# Designing a minibinder against bacterial ribosomal protein uL22

The target is uL22, a bacterial protein of the large ribosomal subunit, whose long hairpin helps line the tunnel through which new protein chains leave the ribosome. The sequence used here may be one domain of it.

Target sequence: MAETVARAYAFKVPGSAQKARLLADLVRGTRALQAITMLNVMPQTAARLVSKVIRSAVANAENNMRLNGADLLVKTIMIDEGPSRRGRRYGARGRMKPIKHRSSHITVELAEAER

The binder is a 65-residue minibinder with two strands and a helix.

Starting design: PLEEKYPNMKITRELVPFDEDGEDLVEIAAISPVSKEPPEGVSEEEWREYVEEAYREFYEEKKSQ

The predicted pose of the binder on its target:
């Protein structure tokens, strides 16, 4: 397996980890530039965020490691559960209902494609 | 700061809105070594360990904030 050349993260992304994992599964193992293009045309808000995370890792690989972005793969994309906050929502007659605001962390690792 | 502890790593940070309203900001951070090859006098194994430790410490520091 090729060695990681750049890593990028997004922290405290609103929403459930389950939804983010569906996006991760679509792009894992694909070429980074193709993943960016695909995510950018999807309707989900999180897809554009994941695309930006991948783009940031590609930029670091190109600028610092002097690699060709077209030769990069999404080696790893993982979703970890982030911190939750308890919130409240007013119901009828002023009653408070506890709710939980979930978040997640996204980790992306790129590696060079083998040819 | 972590950048001072790991001078051979490059870290970029950016705040982006999660949605069009811009109320939920998400931090995106990218980290990579400053070069693919180890510095003079450093073995490839030592370099790999340095890079991996920097990756891990950065994530754990940000996660705990």
């Amino acid at each position: 397996m090729a060695e990681t050349v750049a890593r990028a993260y997004a922290f405290k992304v609103p929403g459930s980890a389950q939804k983010a994992r569906l996006l991760a599964d679509l792009v894992r193992g694909t070429r980074a530039l193709q993943a960016i293009t695909m995510l950018n045309v999807m309707p989900q808000t999180a897809a554009r965020l994941v695309s930006k995370v991948i783009r940031s890792a590609v930029a670091n690989a190109e600028n610092n490691m002097r690699l060709n972005g077209a030769d990069l793969l999404v080696k790893t994309i993982m979703i970890d559960e982030g911190p939750s906050r308890r919130g409240r929502r007013y119901g009828a007659r002023g009653r408070m209902k506890p709710i939980k605001h979930r978040s997640s962390h996204i980790t992306v690792e790129l590696a060079e494609a083998e040819r | 700061p972590l950048e001072e502890k790991y001078p051979n790593m490059k870290i970029t940070r950016e705040l982006v809105p999660f949605d069009e309203d811009g109320e939920d900001l998400v931090e995106i951070a990218a980290i990579s070594p400053v070069s693919k090859e180890p510095p003079e006098g450093v073995s490839e194994e030592e370099w790999r360990e340095y890079v991996e430790e920097a990756y891990r410490e950065f994530y754990e520091e940000k996660k705990s904030q």

The site on uL22 combines an edge and a groove. The target strand from Val5 to Pro14 offers its backbone for pairing, and Tyr9 and Phe11 present aromatic surface. Beside it, a helix contributes Ala46, Leu49, Val53, Ser56 and Asn60. Charged residues, among them Glu3, Arg7 and Glu112, sit around these surfaces.

In the starting design, binder strand 2 pairs with the target strand through Glu27, Ala29 and Ile31. Binder Phe18 sits against Val13, Pro14, Thr45, Ala46 and Leu49, while the binder helix lays Tyr55, Phe58 and Tyr59 over the target strand. All structures and binding effects described here are computed predictions; none has been measured. The starting design is the first reference, and a replacement enters the reference only where the text says so.

## 1. A29E

Judged against the reference, A29E is predicted to confer no real change in binding to the target. Ala29 lies in the middle of binder strand 2, where its backbone hydrogen-bonds with the backbone of target Tyr9. Glu29 keeps that pairing, probably because it does not depend on the side chain. The new carboxylate finds no partner on the target, and a few neighboring contacts with Leu49, Tyr9 and Phe11 fall away. The reference stays as it is.

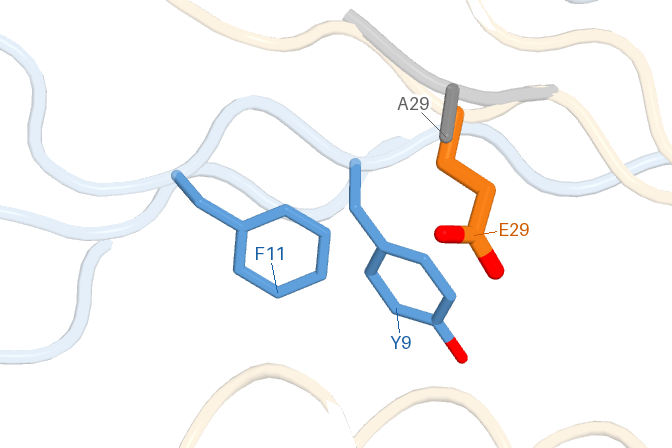
A29E, with the old side chain in gray, the new one in orange and target residues Tyr9 and Phe11 in blue. Here and below, any dashes link polar atoms that lie close in one sampled model; the text follows the consensus of the predictions, so the two can differ.

## 2. F18N, P33L and K63H

Together, F18N, P33L and K63H yield a binder predicted to grip the target less firmly than the reference does. Phe18, in a binder loop, fills a greasy patch formed by Val13, Pro14, Thr45, Ala46 and Leu49; Asn18 touches only Pro14. Leu33 still rests on Met65 as Pro33 did, and His63 keeps His105 while adding Phe11. The lost aromatic surface at position 18 is the likeliest cause, since a small polar side chain covers this patch poorly, but the three replacements are not separated. None is kept.

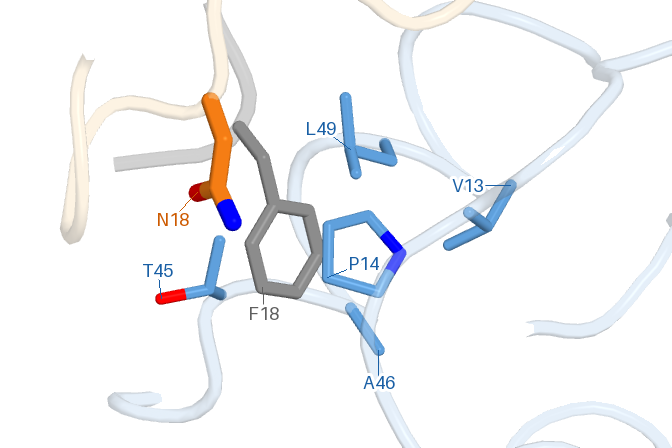
F18N, shown with target residues Val13, Pro14, Thr45, Ala46 and Leu49.

## 3. I28T

The I28T variant looks like neither a better nor a worse binder than the reference, as far as the model can tell. Ile28, on binder strand 2, lies against Leu49, Lys52 and Val53 of the target helix. Thr28 gives up all three and touches Ala10 instead, while binder Val16 picks up Leu49. That compensation may explain the level result: another nonpolar side chain takes over part of the covering. Ile28 remains in the reference.

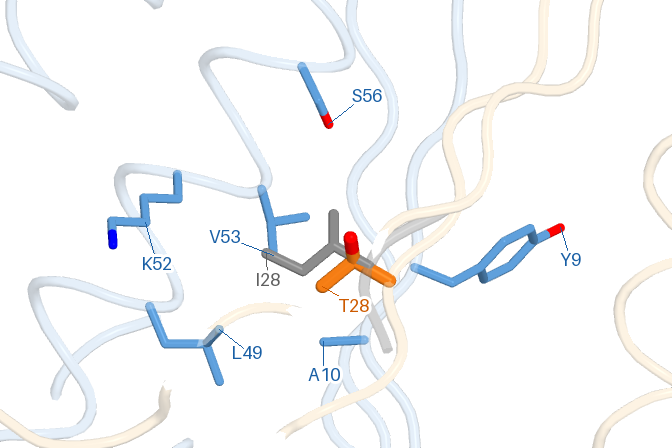
I28T, shown with target residues Tyr9, Ala10, Leu49, Lys52, Val53 and Ser56.

## 4. E52K and Q65E

The predicted grip of the variant carrying E52K and Q65E neither tightens nor loosens. Glu52, on the binder helix, comes only marginally near target Arg7, and Lys52 holds no lasting contact at all. At the chain's end, the backbone of Gln65 hydrogen-bonds to target Lys12; Glu65 loses that bond and keeps only a marginal approach. Both positions look peripheral in this reference, which would fit the small effect of reversing one charge and adding another. Neither replacement is carried forward.

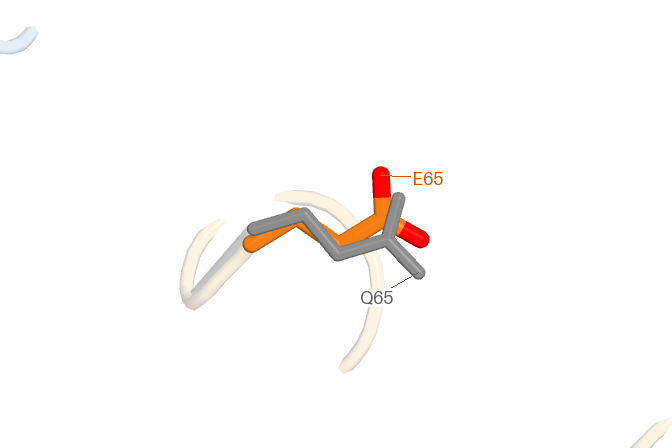
Q65E, where no target residue is close enough to be drawn.

## 5. I28K and F58H

Here I28K and F58H together lower predicted binding by a large margin. In the reference, Ile28 covers Leu49, Lys52 and Val53, and Phe58 stacks its bulk against Tyr9 and Phe11. For the variant, the model does not settle on a trustworthy placement, so its new contacts cannot be read. One plausible reason is that Lys28 brings a positive charge toward nonpolar residues and target Lys52, but F58H may matter as much. The reference is unchanged.

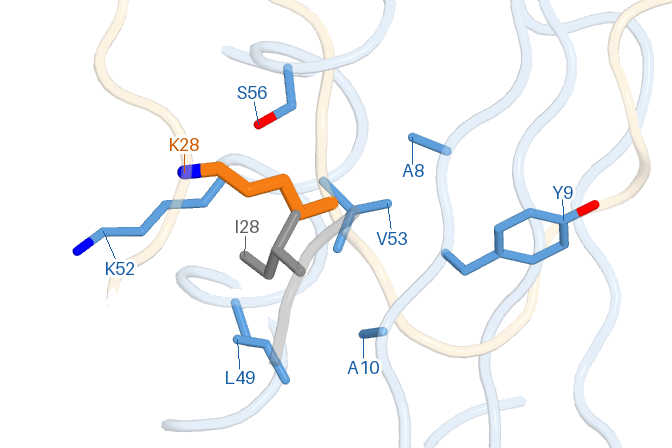
I28K, with the variant laid onto the earlier design's pose, near target residues Ala8, Tyr9, Ala10, Leu49, Lys52, Val53 and Ser56.

## 6. T12S, A29Y and K62L

Engineered into the reference, the T12S, A29Y and K62L mutations are together predicted to tighten binding to the target. Ser12 keeps the hydrogen bond that Thr12 makes to Asn60. Tyr29 retains the backbone pairing with Tyr9 and adds contact with Phe11, which Ala29 is too small to reach. On the binder helix, Leu62 stays against Phe11 as Lys62 did, but without the charge. Additional nonpolar surface around Phe11 is a reasonable explanation, although the trial cannot divide the credit. All three replacements enter the reference.

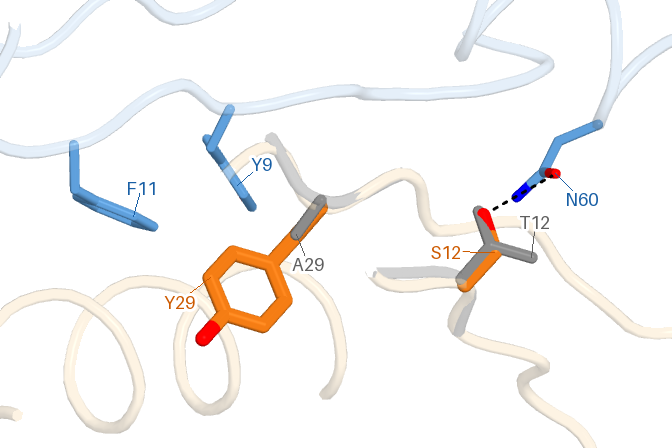
A29Y and T12S, shown with target residues Tyr9, Phe11 and Asn60.

## 7. Y29A and L62R

Judged against the new reference, Y29A and L62R together are predicted to confer diminished binding to the target. Ala29 keeps the backbone pairing with Tyr9 but loses Tyr29's contact with Phe11. Arg62 still touches Phe11, now with a charged side chain in place of leucine. Less nonpolar cover over Phe11 probably contributes, though which replacement costs more is unresolved. Tyr29 and Leu62 both stay.

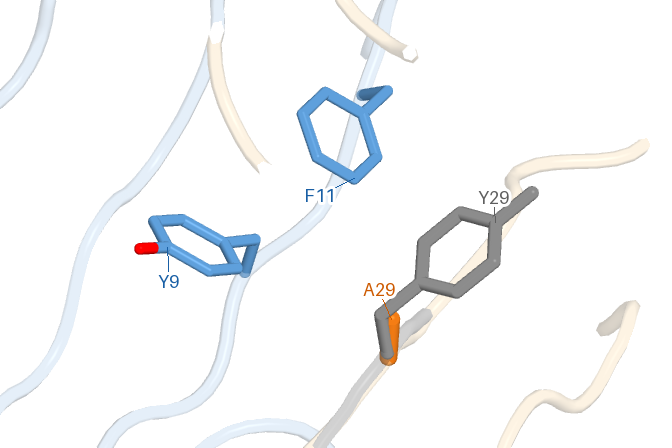
Y29A, shown with target residues Tyr9 and Phe11.

## 8. A30M, R48K and Y59N

A30M, R48K and Y59N yield a binder that is predicted to grip the target far less firmly than the reference. Ala30 sits on binder strand 2 against Ser56 and Asn60, with a backbone hydrogen bond to Asn60; Met30 reaches Ala8 and Ser56 but loses that bond. Lys48 forms a salt bridge with Glu3. Tyr59, on the binder helix, lies on Tyr9 and Phe11 and hydrogen-bonds to Asp80, whereas Asn59 has only marginal contact with Arg7 and Tyr9. Losing a large aromatic side chain and crowding position 30 may both hurt, but their shares are unknown. The reference holds.

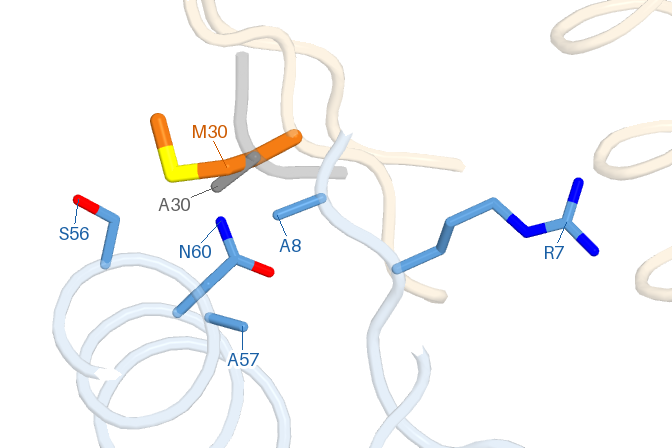
A30M, shown with target residues Arg7, Ala8, Ser56, Ala57 and Asn60.

## 9. A30G and K63E

The A30G and K63E variant looks, by prediction, like neither a better nor a worse binder than the reference. Gly30 gives up the side-chain contacts with Ser56 and Asn60, and its backbone now hydrogen-bonds to Ser56 instead of Asn60. Glu63, on the binder helix, stays beside Phe11 and His105 just as Lys63 does, despite the reversed charge. Retaining a backbone hydrogen bond to the target helix may help offset the smaller side chain. Neither replacement is kept.

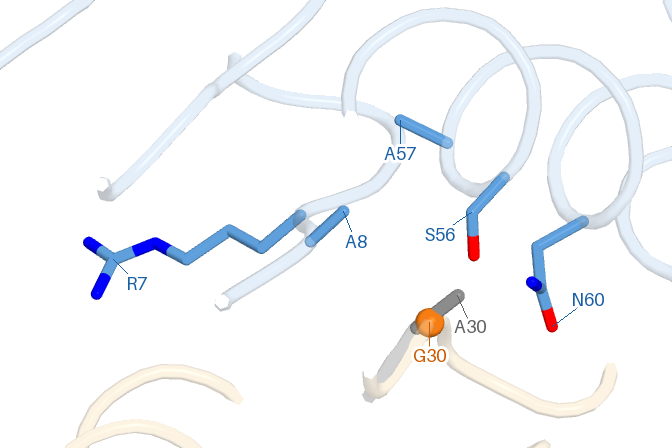
A30G, shown with target residues Arg7, Ala8, Ser56, Ala57 and Asn60.

## 10. A30L and K63E

The predicted grip of the variant with A30L and K63E loosens. Leu30 touches Ala8, Ser56 and Asn60, more of the target than Ala30 does, yet the backbone hydrogen bond to Asn60 disappears, as does Ser12's bond to the same residue. Glu63 again keeps Phe11 and His105. Because the preceding design pairs the same K63E with glycine and holds level, the loss here points to leucine, whose size probably disturbs the close fit. Ala30 stays.

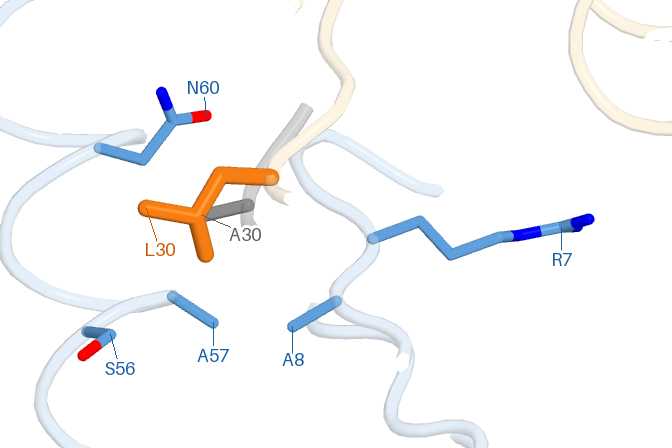
A30L, shown with target residues Arg7, Ala8, Ser56, Ala57 and Asn60.

## 11. I28V, Y59F and L62R

Here I28V, Y59F and L62R together lower predicted binding. Val28 retains Val53 but drops Lys52. Phe59 still covers Tyr9 and Phe11, but without a hydroxyl it cannot make Tyr59's hydrogen bond to Asp80. Arg62 remains against Phe11. The missing hydrogen bond and the charge placed at Phe11 are both credible contributors, and the trial does not rank them. The reference keeps Ile28, Tyr59 and Leu62.

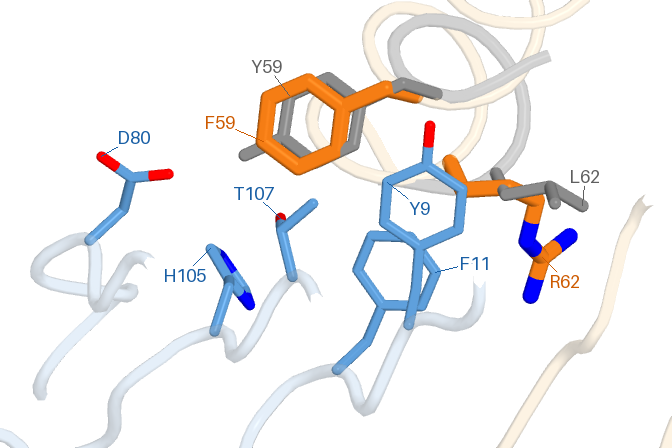
Y59F and L62R, shown with target residues Tyr9, Phe11, Asp80, His105 and Thr107.

## 12. D24E

Engineered into the reference, the D24E mutation is predicted to preserve binding to the target. Asp24 lies in a binder loop against Pro14, and Glu24 keeps that contact. The two side chains carry the same charge and differ only modestly in length, which suits a level result. Elsewhere, binder Arg48 gains a salt bridge with Glu3, without visible benefit to the prediction. Asp24 stays for now.

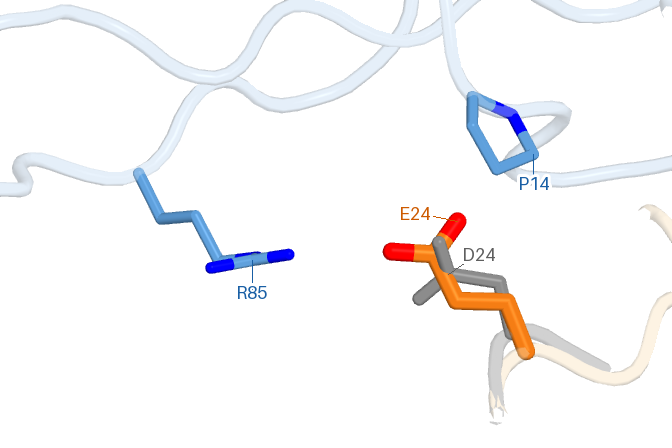
D24E, shown with target residues Pro14 and Arg85.

## 13. Y55W

Judged against the reference, Y55W is predicted to confer improved binding to the target. Tyr55, on the binder helix, touches Thr4 and Arg7, and its backbone hydrogen-bonds to Tyr9. Trp55 keeps all of this and extends to Val5 and Ala6, while binder Glu52 gains a salt bridge with Arg7. Tryptophan's larger aromatic surface is the probable reason, and with a single replacement the gain belongs to this position. Trp55 enters the reference.

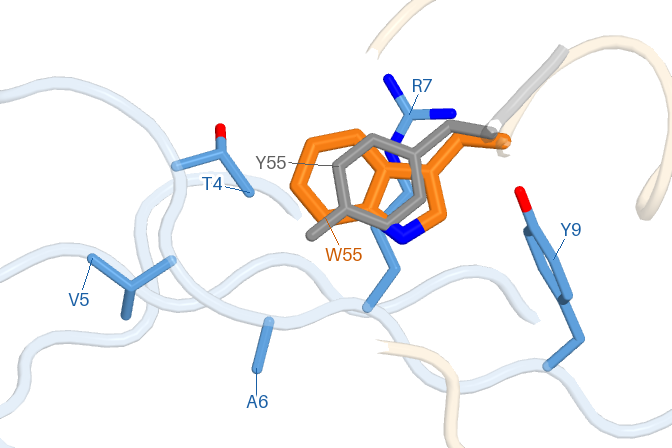
Y55W, shown with target residues Thr4, Val5, Ala6, Arg7 and Tyr9.

## 14. R48K and W55Y

R48K and W55Y together yield a binder predicted to grip the target less firmly than the reference. Lys48 preserves the salt bridge with Glu3, though with less packing than Arg48. Tyr55 keeps Thr4, Arg7 and the backbone hydrogen bond to Tyr9 but gives up Val5 and Ala6. The smaller aromatic surface at position 55 is the likelier cause, in keeping with the preceding design. Arg48 and Trp55 remain.

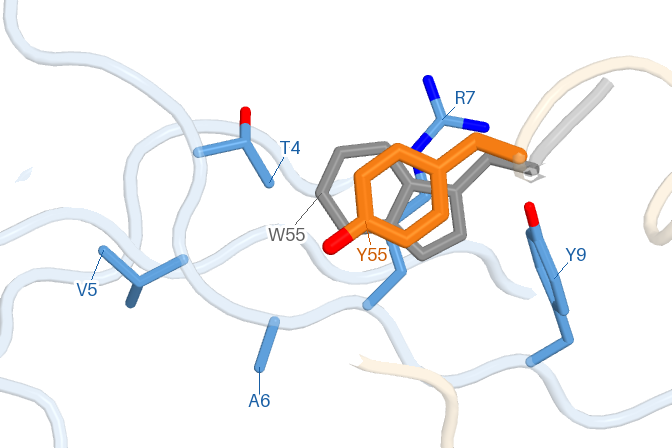
W55Y, shown with target residues Thr4, Val5, Ala6, Arg7 and Tyr9.

## 15. D24E and E52Y

The variant carrying D24E and E52Y looks like a better binder than the reference, again by prediction. Glu24 rests on Pro14 as Asp24 did. On the binder helix, Tyr52 exchanges Glu52's salt bridge with Arg7 for a hydrogen bond to Glu3. D24E alone was level in an earlier reference, so E52Y is the probable source of the gain. One possible reason is that tyrosine removes a negative charge from the neighborhood of Glu3, though the contacts alone do not settle it. Both replacements enter the reference.

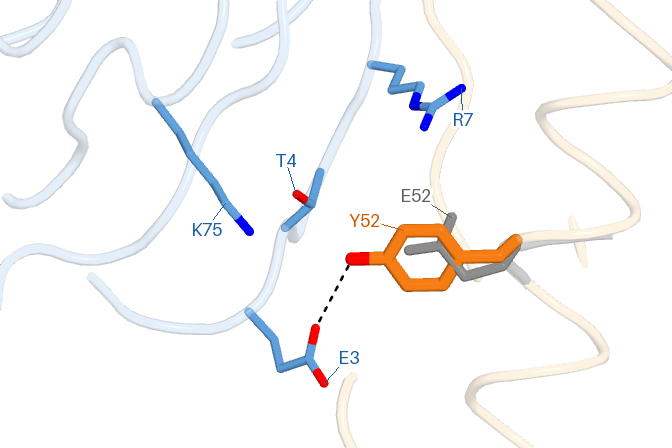
E52Y, shown with target residues Glu3, Thr4, Arg7 and Lys75.

## 16. R48K

The predicted grip of the R48K variant neither tightens nor loosens. Arg48, on the binder helix, lies against Glu3 and forms a salt bridge with it; Lys48 does both as well. Either positive charge seems to serve here. This also strengthens the case that the loss seen with R48K and W55Y together comes from position 55. Arg48 stays in the reference.

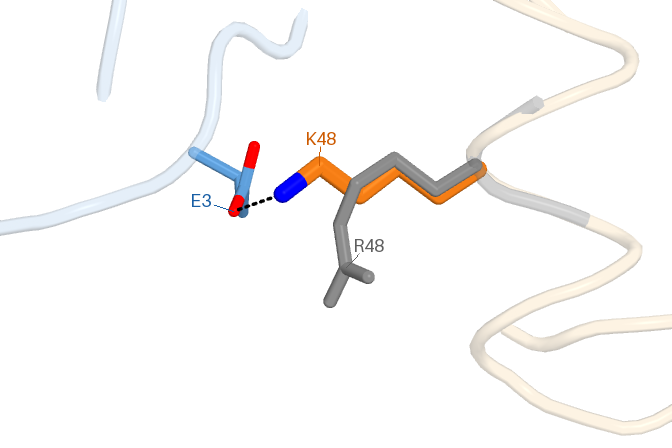
R48K, shown with target residue Glu3.

## The design that results

The best design is therefore the reference from the D24E and E52Y trial. It carries T12S, D24E, A29Y, E52Y, Y55W and K62L, and is predicted to bind far better than the starting design.

Final design: PLEEKYPNMKISRELVPFDEDGEELVEIYAISPVSKEPPEGVSEEEWREYVYEAWREFYEELKSQ

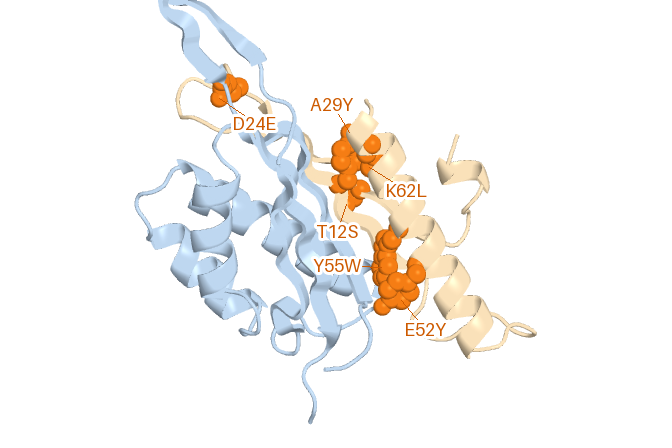
The whole final complex, with the target in pale blue, the binder in pale orange and the side chains that differ from the start as orange spheres.

## What this target wants from a binder

The predictions favor a binder strand that pairs with the target strand around Arg7, Tyr9 and Phe11, backed by a helix that lays broad aromatic side chains over it. Position 55 gives the clearest lesson: tryptophan outperforms tyrosine there, reaching Val5 and Ala6 as well as Thr4 and Arg7. Tyrosine at position 52 also appears favorable, with a hydrogen bond to Glu3, although it arrived together with D24E.

Around Phe11, the predictions favor tyrosine at 29 and leucine at 62. They improved the design together and were reversed together at a cost, so their separate values remain open. Tyr59 is best kept for its aromatic surface and its hydrogen bond to Asp80; both designs that replaced it declined, though always with other changes present. Phe18 likewise seems worth keeping over its nonpolar patch.

Position 30 calls for a small residue. Alanine serves well and glycine is tolerated, whereas leucine appears harmful and methionine appeared only in a much weaker combination. Position 28 is more forgiving than its contacts suggest, since threonine holds level, but lysine there is a risk, given the collapse seen alongside F58H. Position 48 needs a positive charge facing Glu3, and arginine and lysine look interchangeable. At position 24, aspartate and glutamate do equally well.

What to avoid, then, is bulk at position 30, loss of aromatic cover over Tyr9 and Phe11, and polar or charged replacements where the binder meets nonpolar surface. A new contact is not enough by itself: Leu30 touches more of the target than alanine and is still predicted to bind less well.